User: Which surface of the large ribosomal subunit protein bL9 does this 93-residue minibinder cover?

Target: MKVILTENLSSLGQIGQVVNVAPGYARNYLFPQGLALEATGKNVKELDHRKRVLAAKREKIRQEMLSVAEKINQVKLVLRRKVADEDKLYGSVSAADIQSALEERGFIVARKDIQLDQPIKQLGEFTVSVRVDAQIAATVGVVVEKEE

Starting binder: PYELFSLDNEDDRRFAFNMFVRLAEIVAEGRARELSPEELEFIFRQMAEPEFRDAARVFARVLRRVIREQPGPEQPLTKSILAGVEEALRRSQ

The two are predicted to dock like this:
């Protein structure tokens, strides 16, 4: 019989998935335990409706992330650091520093999404790639200037 | 509609993170009235997870900045949202 999972069950599938199970297994274990619902026409129609609503929300948010990426593309962060010798910094500018600077501008970006292979150790102008979503990237301008 | 959501899924974790991004953007633009109760309830549930605490703190910072810089009829709503975020962050410690 077909049932709708109401929890992730590693042996059967993920929440919201419709799976076939033995009728005794459903009636004697899954339903009494609250782990699944019978996949009636009503329950399947409600599941399909919720799936469509969620898919529409995911697409809307993806489109909004395009707008966020465009705003980040226009950002130039100015970070001031003490220099050790000519253009070399005593420390560095890390992904965490870039994250913090973006956060001060109201942009929420995960540190892992800031694509900086090595910390910036010198003065200058840099462009740093920022992943905004799975297939959406932005670039932020980073200007490292001498602090007195 | 968020009943089909699970933090065990990588795509769902990205969706949750992007919801924080979206809400912060809307608030920063002075559009707090466009936030639905369902969206706010969703992000409050995610604040229990360590992964989203930094996003939540930034959202709170955006709310505080809007309260300070954008006086007007939406300010009571923005203050109410901030109180909810701060309460959720206290409970997640």
């Amino acid at each position: 019989m077909k049932v709708i999972l109401t929890e992730n069950l590693s042996s059967l599938g993920q929440i919201g998935q419709v799976v076939n199970v033995a009728p005794g297994y459903a009636r004697n274990y899954l339903f009494p335990q609250g782990l699944a619902l019978e996949a009636t026409g009503k329950n399947v129609k409600e599941l399909d409706h919720r799936k469509r609503v969620l898919a529409a929300k995911r697409e809307k948010i993806r489109q909004e992330m395009l707008s966020v990426a465009e705003k980040i593309n226009q950002v130039k962060l100015v970070l001031r650091r003490k220099v050790a010798d000519e253009d070399k910094l005593y420390g560095s500018v890390s992904a965490a520093d870039i994250q913090s600077a973006l956060e001060e501008r109201g942009f929420i970006v995960a540190r892992k999404d800031i694509q900086l292979d090595q910390p910036i150790k010198q003065l200058g102008e840099f462009t740093v790639s920022v992943r905004v979503d799975a297939q959406i990237a932005a670039t932020v301008g980073v200007v490292v200037e001498k602090e007195e | 509609p968020y009943e089909l959501f699970s933090l065990d899924n990588e795509d769902d974790r990205r969706f949750a993170f992007n919801m924080f991004v979206r809400l912060a953007e809307i608030v920063a633009e002075g559009r707090a009235r466009e936030l639905s109760p369902e969206e706010l309830e969703f992000i409050f549930r995610q604040m229990a997870e360590p992964e989203f605490r930094d996003a939540a703190r930034v959202f709170a910072r955006v709310l505080r900045r809007v309260i300070r810089e954008q006086p007007g009829p939406e300010q009571p709503l923005t203050k109410s949202i901030l109180a909810g975020v701060e309460e959720a962050l206290r409970r997640s410690q």

Expert: It lies along a helical stretch of the target from Leu47 to Lys71, where hydrophobic side chains alternate with mostly basic ones. It also covers the target loop around Ile108 and the acidic Glu103 and Glu104 nearby. Every structure and binding outcome here comes from computation, with nothing measured.

User: Taking the start as the working design, what does Phe20Met + Glu25Phe do?

Expert: Predicted binding stays about the same. In the binder's first helix, Glu25 forms a salt bridge with target Lys71, while Phe25 rests against target Val68 and Lys71, possibly an even trade. Phe20 only grazes target Ile108, and Met20 has no lasting contact. Neither substitution is kept.

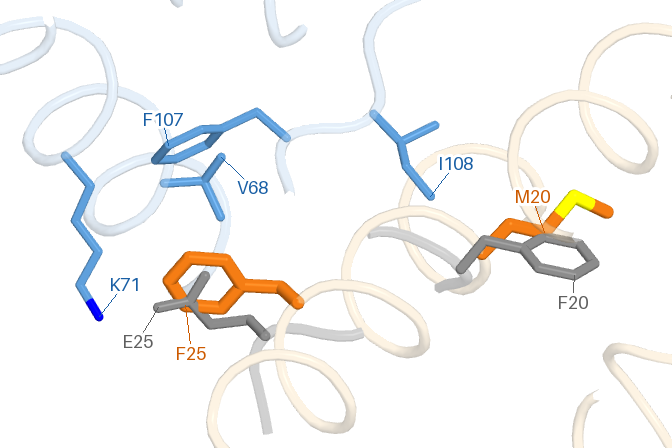
Phe20Met + Glu25Phe, with old side chains gray, new ones orange, and target Val68, Lys71, Phe107 and Ile108 blue. Each close-up shows one of several predicted models, with close polar atoms joined by dashes; only those that persist from model to model count as bonds in the text.

User: What about Val58Arg?

Expert: This substitution is predicted to strengthen binding, and it enters the working design. Val58, in the binder's third helix, touches target Glu103 and Ile108. Arginine keeps both contacts, adding a salt bridge to Glu103 and a hydrogen bond to target Gln99. A longer, polar side chain probably suits this spot because it can bond with groups that valine cannot.

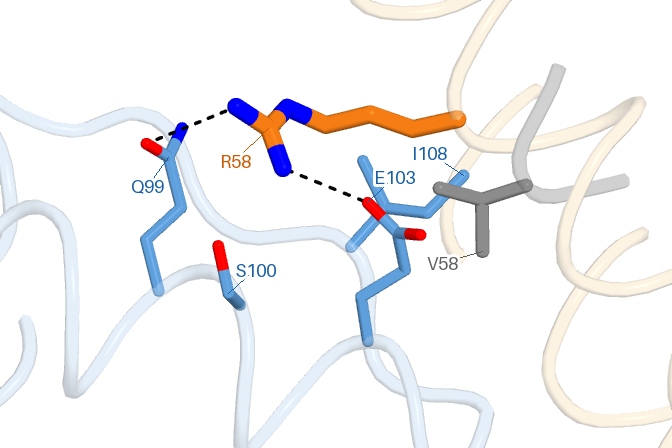
Val58Arg beside target Gln99, Ser100, Glu103 and Ile108.

User: And Glu25Phe by itself?

Expert: The modelled interface holds level, so Glu25 stays. The ring lies against target Val68, Lys71 and Phe107, but the salt bridges from binder Glu25 and Glu29 to Lys71 disappear. Nonpolar contact seems to replace the charge pairing without surpassing it.

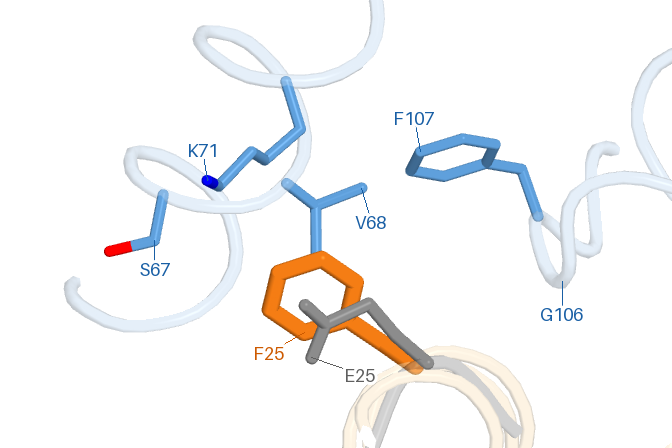
Glu25Phe with target Ser67, Val68, Lys71 and Phe107.

User: How does Glu25Phe + Arg58Gln fare?

Expert: The calculation has no real preference, and the working design stands. Phe25 makes the same exchange as before. Gln58 gives up the salt bridge to target Glu103 but hydrogen-bonds to it and to target Gln99, suggesting that polar bonding matters more here than positive charge.

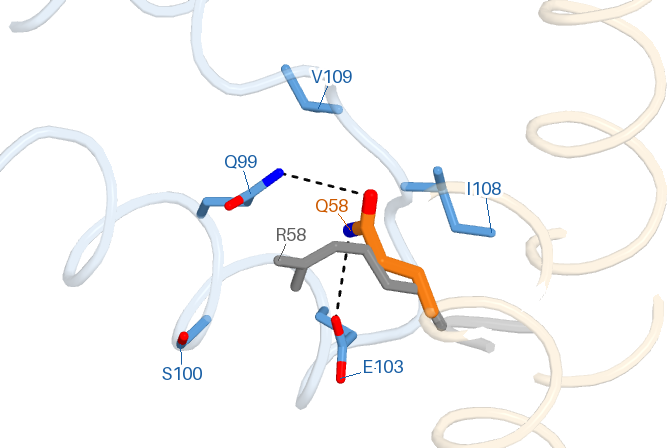
Arg58Gln near target Gln99, Glu103 and Ile108.

User: What happens with Glu3Gln + Glu25Lys + Arg61Tyr?

Expert: This variant is less likely to bind, by the model, and is set aside. Each substitution removes a salt bridge. Gln3 only hydrogen-bonds to target Arg50, Lys25 puts a positive charge beside target Lys71, and Tyr61 swaps an ion pair with target Glu103 for a hydrogen bond to target Glu104. Poorer charge matching is a plausible cause, though no single change is isolated.

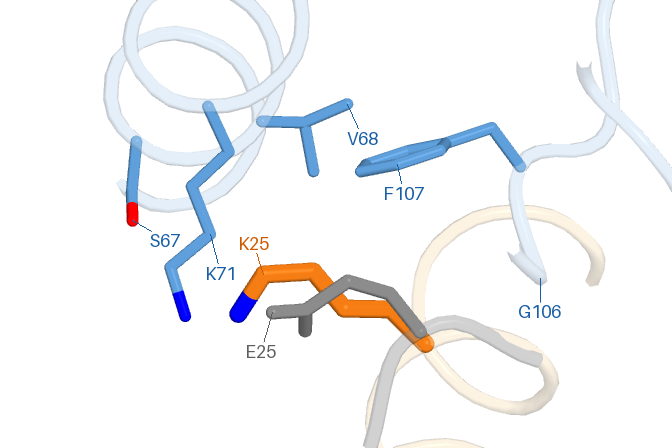
Glu25Lys alongside target Val68, Lys71 and Phe107.

User: And Pro1Tyr + Val21Ser + Glu25Asn?

Expert: Expected binding is essentially unchanged, and none is carried forward. Ser21 gives up valine's packing against target Met65, Val68 and Ile108 but hydrogen-bonds to the Ile108 backbone. Asn25 replaces the salt bridge to target Lys71 with a hydrogen bond and touches Val68. These new contacts may offset the losses. Tyr1, like proline, merely brushes target Val53 and Lys57.

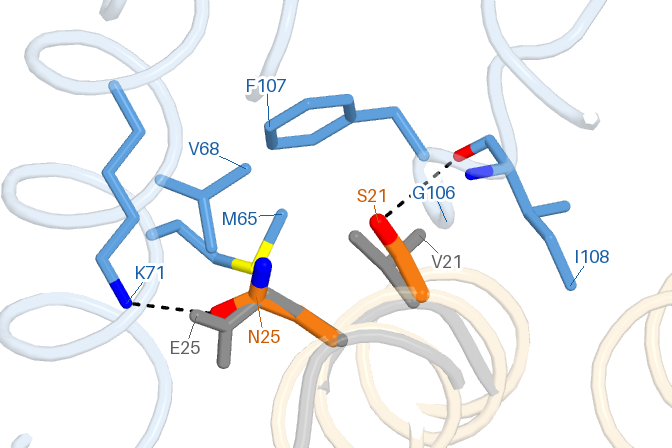
Val21Ser + Glu25Asn with target Met65, Val68, Lys71 and Ile108.

User: What does Leu4Phe + Arg58His do?

Expert: It is predicted to weaken binding greatly, so both are dropped. In the binder's opening loop, Phe4 keeps leucine's contacts with target Leu47, Arg50 and Lys51 and also reaches target Ile15 and Gly16. His58 retains target Ile108 but loses Gln99 and Glu103, while binder Val21 comes away from target Met65 and Val68. The lost polar bonds, the bulkier loop residue or both could be responsible.

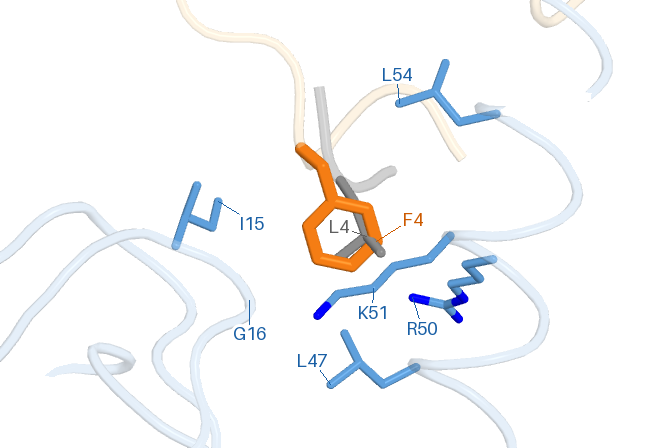
Leu4Phe among target Ile15, Gly16, Leu47, Arg50 and Lys51.

User: How about Phe5Leu + Glu25Trp + Ser36Glu?

Expert: The modelled interface improves, and this becomes the working design. Leu5 settles against target Leu54, which phenylalanine hardly reaches. Trp25 gives up the salt bridge to target Lys71 and lies across target Glu64, Ser67 and Val68. In a binder loop, Glu36 pairs with target Lys57, where serine has no stable partner. Both packing and charge matching may contribute, but their shares cannot be separated.

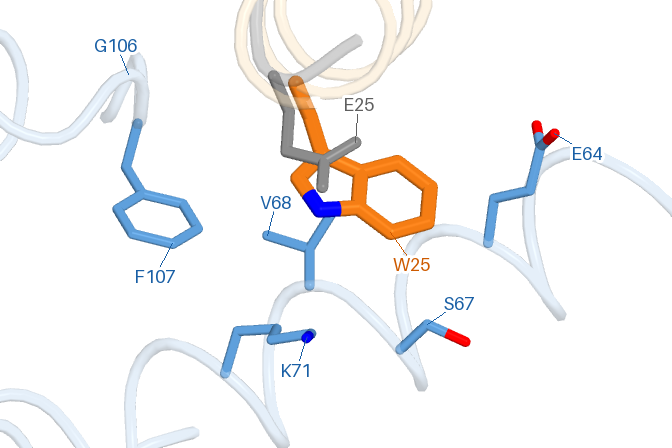
Glu25Trp beside target Glu64, Ser67, Val68 and Lys71.

User: What comes of Leu4Asp + Arg14Tyr?

Expert: The pair is strongly disfavored by the calculation and is not kept. Leu4 nestles against target Arg50, Lys51 and Leu54, whereas Asp4 makes only glancing contact, and binder Pro1 loses its hold too. Tyr14 trades a salt bridge with target Asp113 for hydrogen bonds and packing with Asp113 and target Arg131. Position 4 may need nonpolar surface despite its basic neighbors, though the lost salt bridge could also matter.

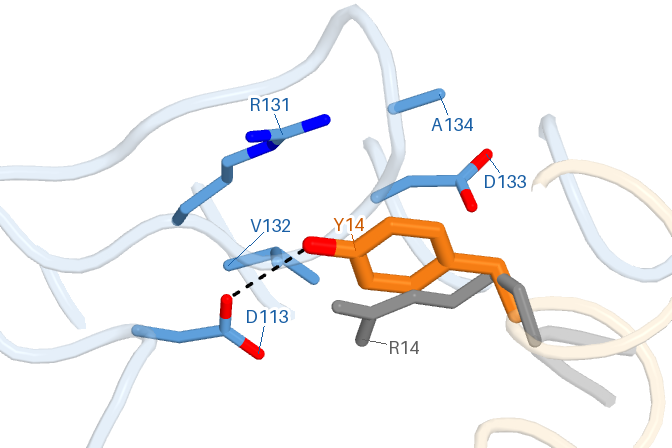
Arg14Tyr with target Asp113, Arg131, Asp133 and Ala134.

User: What does Arg58Gln do alone?

Expert: It leaves predicted binding about where it is, and Arg58 remains. Glutamine still touches target Gln99, Glu103 and Ile108, with a hydrogen bond to Glu103 in place of the salt bridge. The charge itself therefore appears dispensable in this setting.

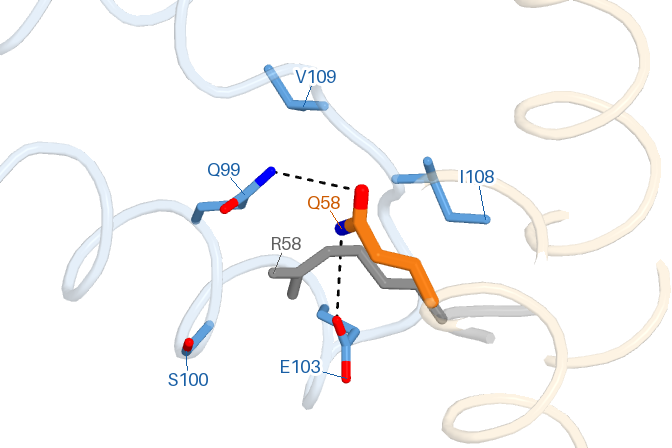
Arg58Gln facing target Gln99, Ser100, Glu103 and Ile108.

User: And Phe15Tyr + Phe17His?

Expert: By the model, this variant is about as likely to bind, so both phenylalanines stay. Tyr15 preserves the ring's packing against target Arg58 and Ile61. His17 keeps target Ala110 but lets go of Ile108 and Val109. The contacts do not explain why that costs so little.

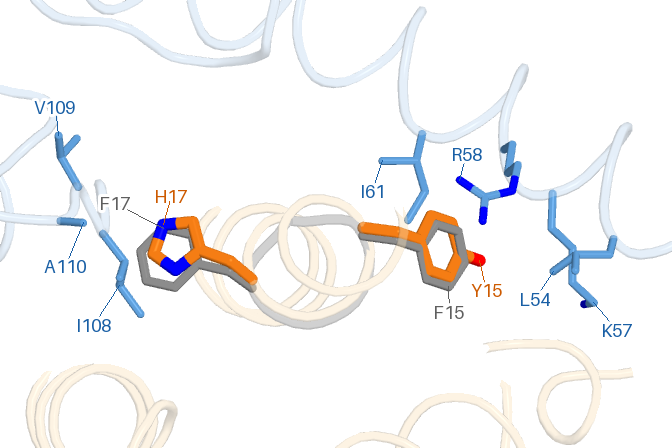
Phe15Tyr + Phe17His near target Arg58, Ile61, Ile108 and Ala110.

User: How does Glu3Phe + Leu4Phe + Arg65Asn compare?

Expert: The modelled interface deteriorates slightly, and the working design stands. Phe3 loses the salt bridge to target Arg50 while touching target Thr6 and Ile15, and Phe4 adds target Gly16 and Leu47. However, binder Pro1 loses its packing, and Asn65 scarcely reaches target Glu104, where arginine rests. Since Phe4 appears here at modest cost, His58 may account for much of the earlier large drop, although the backgrounds differ.

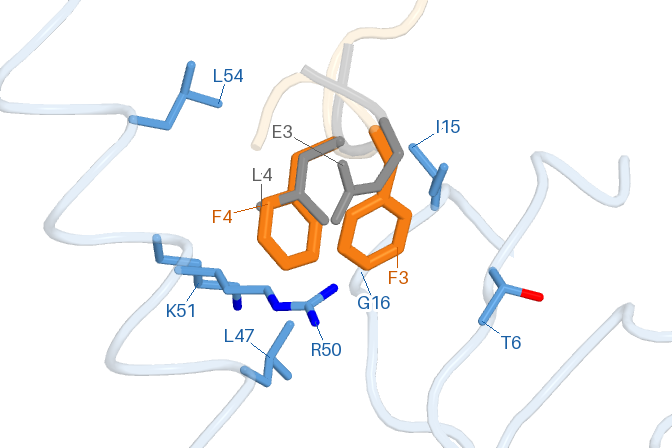
Glu3Phe + Leu4Phe with target Thr6, Ile15, Leu47 and Arg50.

User: What about Arg22Tyr + Phe59Val?

Expert: Together they are predicted to stabilize the complex slightly, and both join the working design. In the first helix, Arg22 pairs with target Glu64 but sits near the like charge of target Lys60. Tyr22 gives up that pairing, keeps the packing against target Ile61 and Glu64, and hydrogen-bonds to Lys60. Val59 meets target Ile108, which phenylalanine only skims. Relieved repulsion or closer packing could explain the gain.

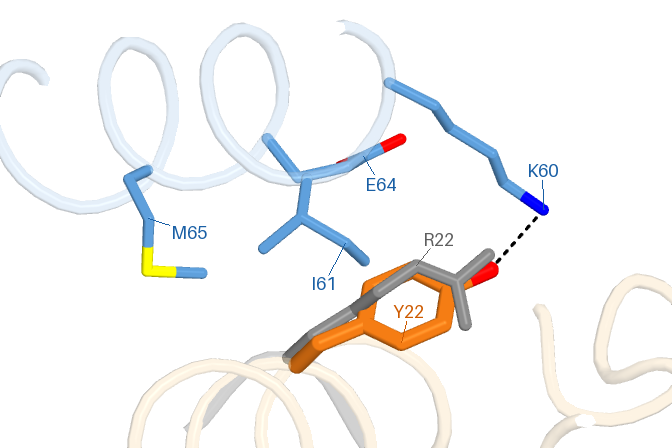
Arg22Tyr beside target Lys60, Ile61, Glu64 and Met65.

User: What happens with Pro1Tyr + Val21Trp + Arg31Trp?

Expert: Binding is predicted to weaken sharply, and the variant is discarded. Trp21 keeps valine's target partners and adds Phe107 and the Gly106 backbone. Trp31 loses arginine's salt bridge to target Glu64 and finds no replacement. Tyr1 leaves target Leu54 and Lys57 for Arg50, which binder Glu3 no longer contacts. Tryptophan may be too bulky at position 21, but the other losses cloud that reading.

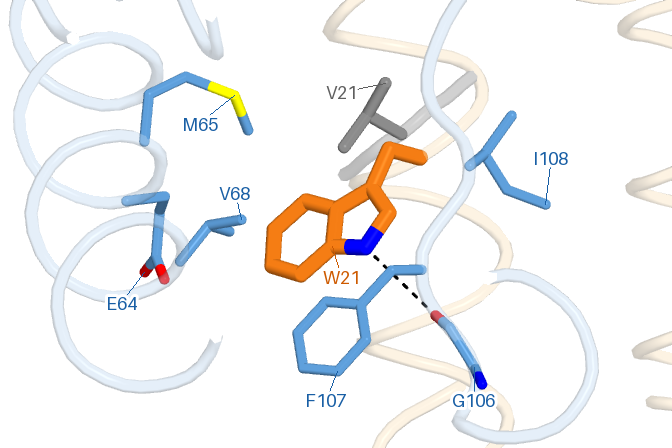
Val21Trp among target Met65, Val68, Gly106, Phe107 and Ile108.

User: And Pro1Asp + Val21Ala + Arg58Gln?

Expert: The modelled interface probably deteriorates, so nothing is adopted. Asp1 gains a salt bridge to target Lys57 but loses Leu54, and binder Glu3 parts from target Arg50. Ala21 reaches target Met65 but no longer Val68 or Ile108. Gln58 hydrogen-bonds to target Glu103 and misses Gln99. Because Arg58Gln alone is neutral in an earlier working design, the other substitutions are likelier causes.

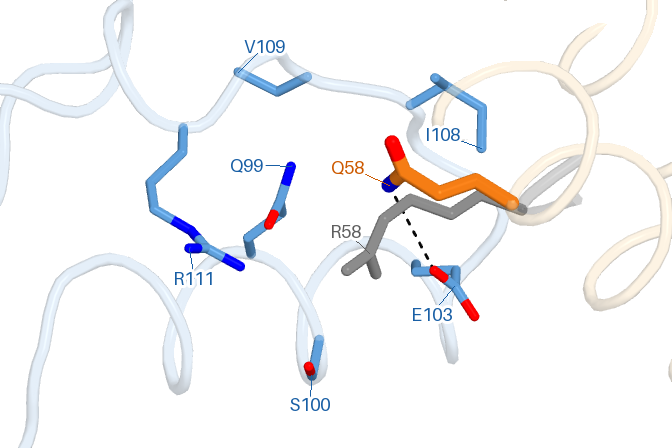
Arg58Gln with target Gln99, Glu103, Ile108 and Arg111.

User: What does Phe15Lys + Ala24Val + Arg58Tyr do?

Expert: It is predicted to destabilize the complex severely and is not retained. Lys15 replaces ring packing against target Arg58 and Ile61 with a positive charge near that arginine. The binder's Tyr58 loses the salt bridge to target Glu103 and the bond to Gln99, bonding instead to the target backbone at Glu103 and Phe107. Val24 touches target Ile108, as alanine does. The binder also shifts on the target, making blame hard to assign.

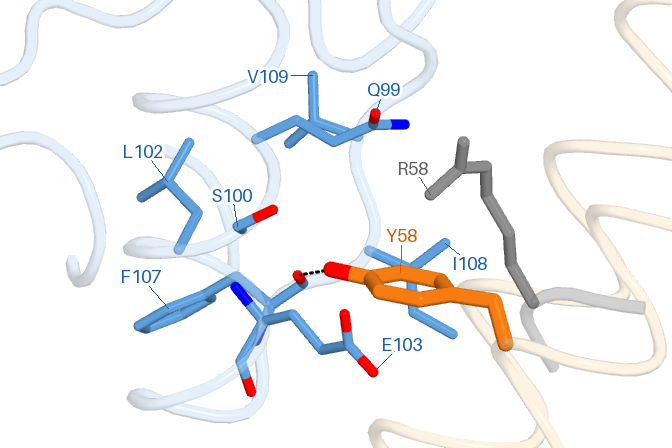
Arg58Tyr near target Gln99, Glu103, Phe107 and Ile108.

User: And Ala83Arg?

Expert: The calculation is indifferent, and Ala83 stays. The position lies in the binder's fourth helix, where neither side chain has a steady contact with the target, which likely explains the result.

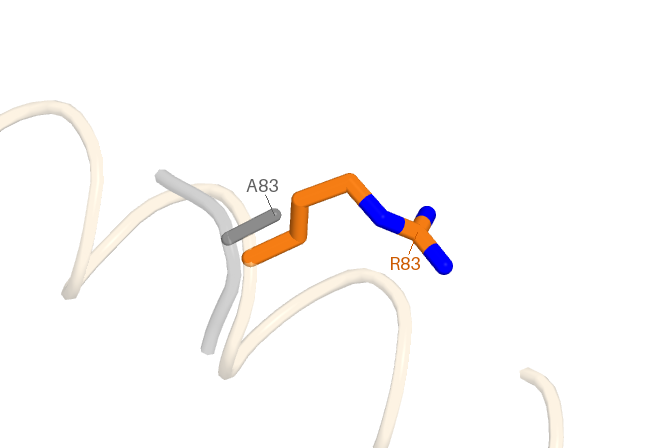
Ala83Arg, with no target residue close enough to be drawn.

User: Which design comes out best, and what does this target want from a binder?

Expert: The best carries Phe5Leu + Arg22Tyr + Glu25Trp + Ser36Glu + Val58Arg + Phe59Val. By the model it is far more likely to bind than the start, and its interface is predicted with confidence.

Final binder: PYELLSLDNEDDRRFAFNMFVYLAWIVAEGRARELEPEELEFIFRQMAEPEFRDAARRVARVLRRVIREQPGPEQPLTKSILAGVEEALRRSQ

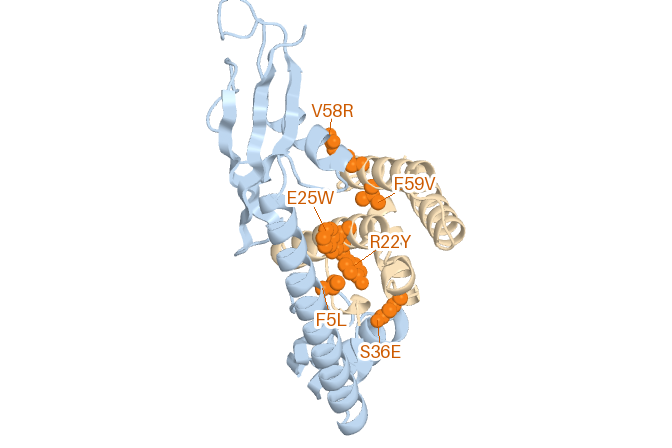
The final complex, with the target pale blue, the binder pale orange and side chains that differ from the start as orange spheres.

The predictions favor a nonpolar center bordered by matched polar groups. Binder Phe15, Phe17, Met19, Val21 and Val59 cover target Ile61, Met65, Val68 and the Ile108 loop, while binder Pro1, Leu4 and Leu5 gather around target Leu54. Tyr15, His17 and Ser21 are tolerated in the combinations tried.

The clearest preference is at binder position 58, for a long polar side chain, arginine or glutamine, that reaches target Gln99 and Glu103. With support only from grouped substitutions, the predictions also favor aromatic Tyr22 and Trp25 along the target helix and acidic Glu36 facing target Lys57. Binder Glu3, Arg14 and Arg61 supply salt bridges to target Arg50, Asp113 and Glu103, respectively.

The disfavored variants all combine several changes, so the cautions are inferences. They point away from lysine at binder positions 15 and 25, beside basic target residues, as well as from aspartate at 4, tryptophan at 21, and rings at 58 that lose the bonds to target Gln99 and the Glu103 side chain.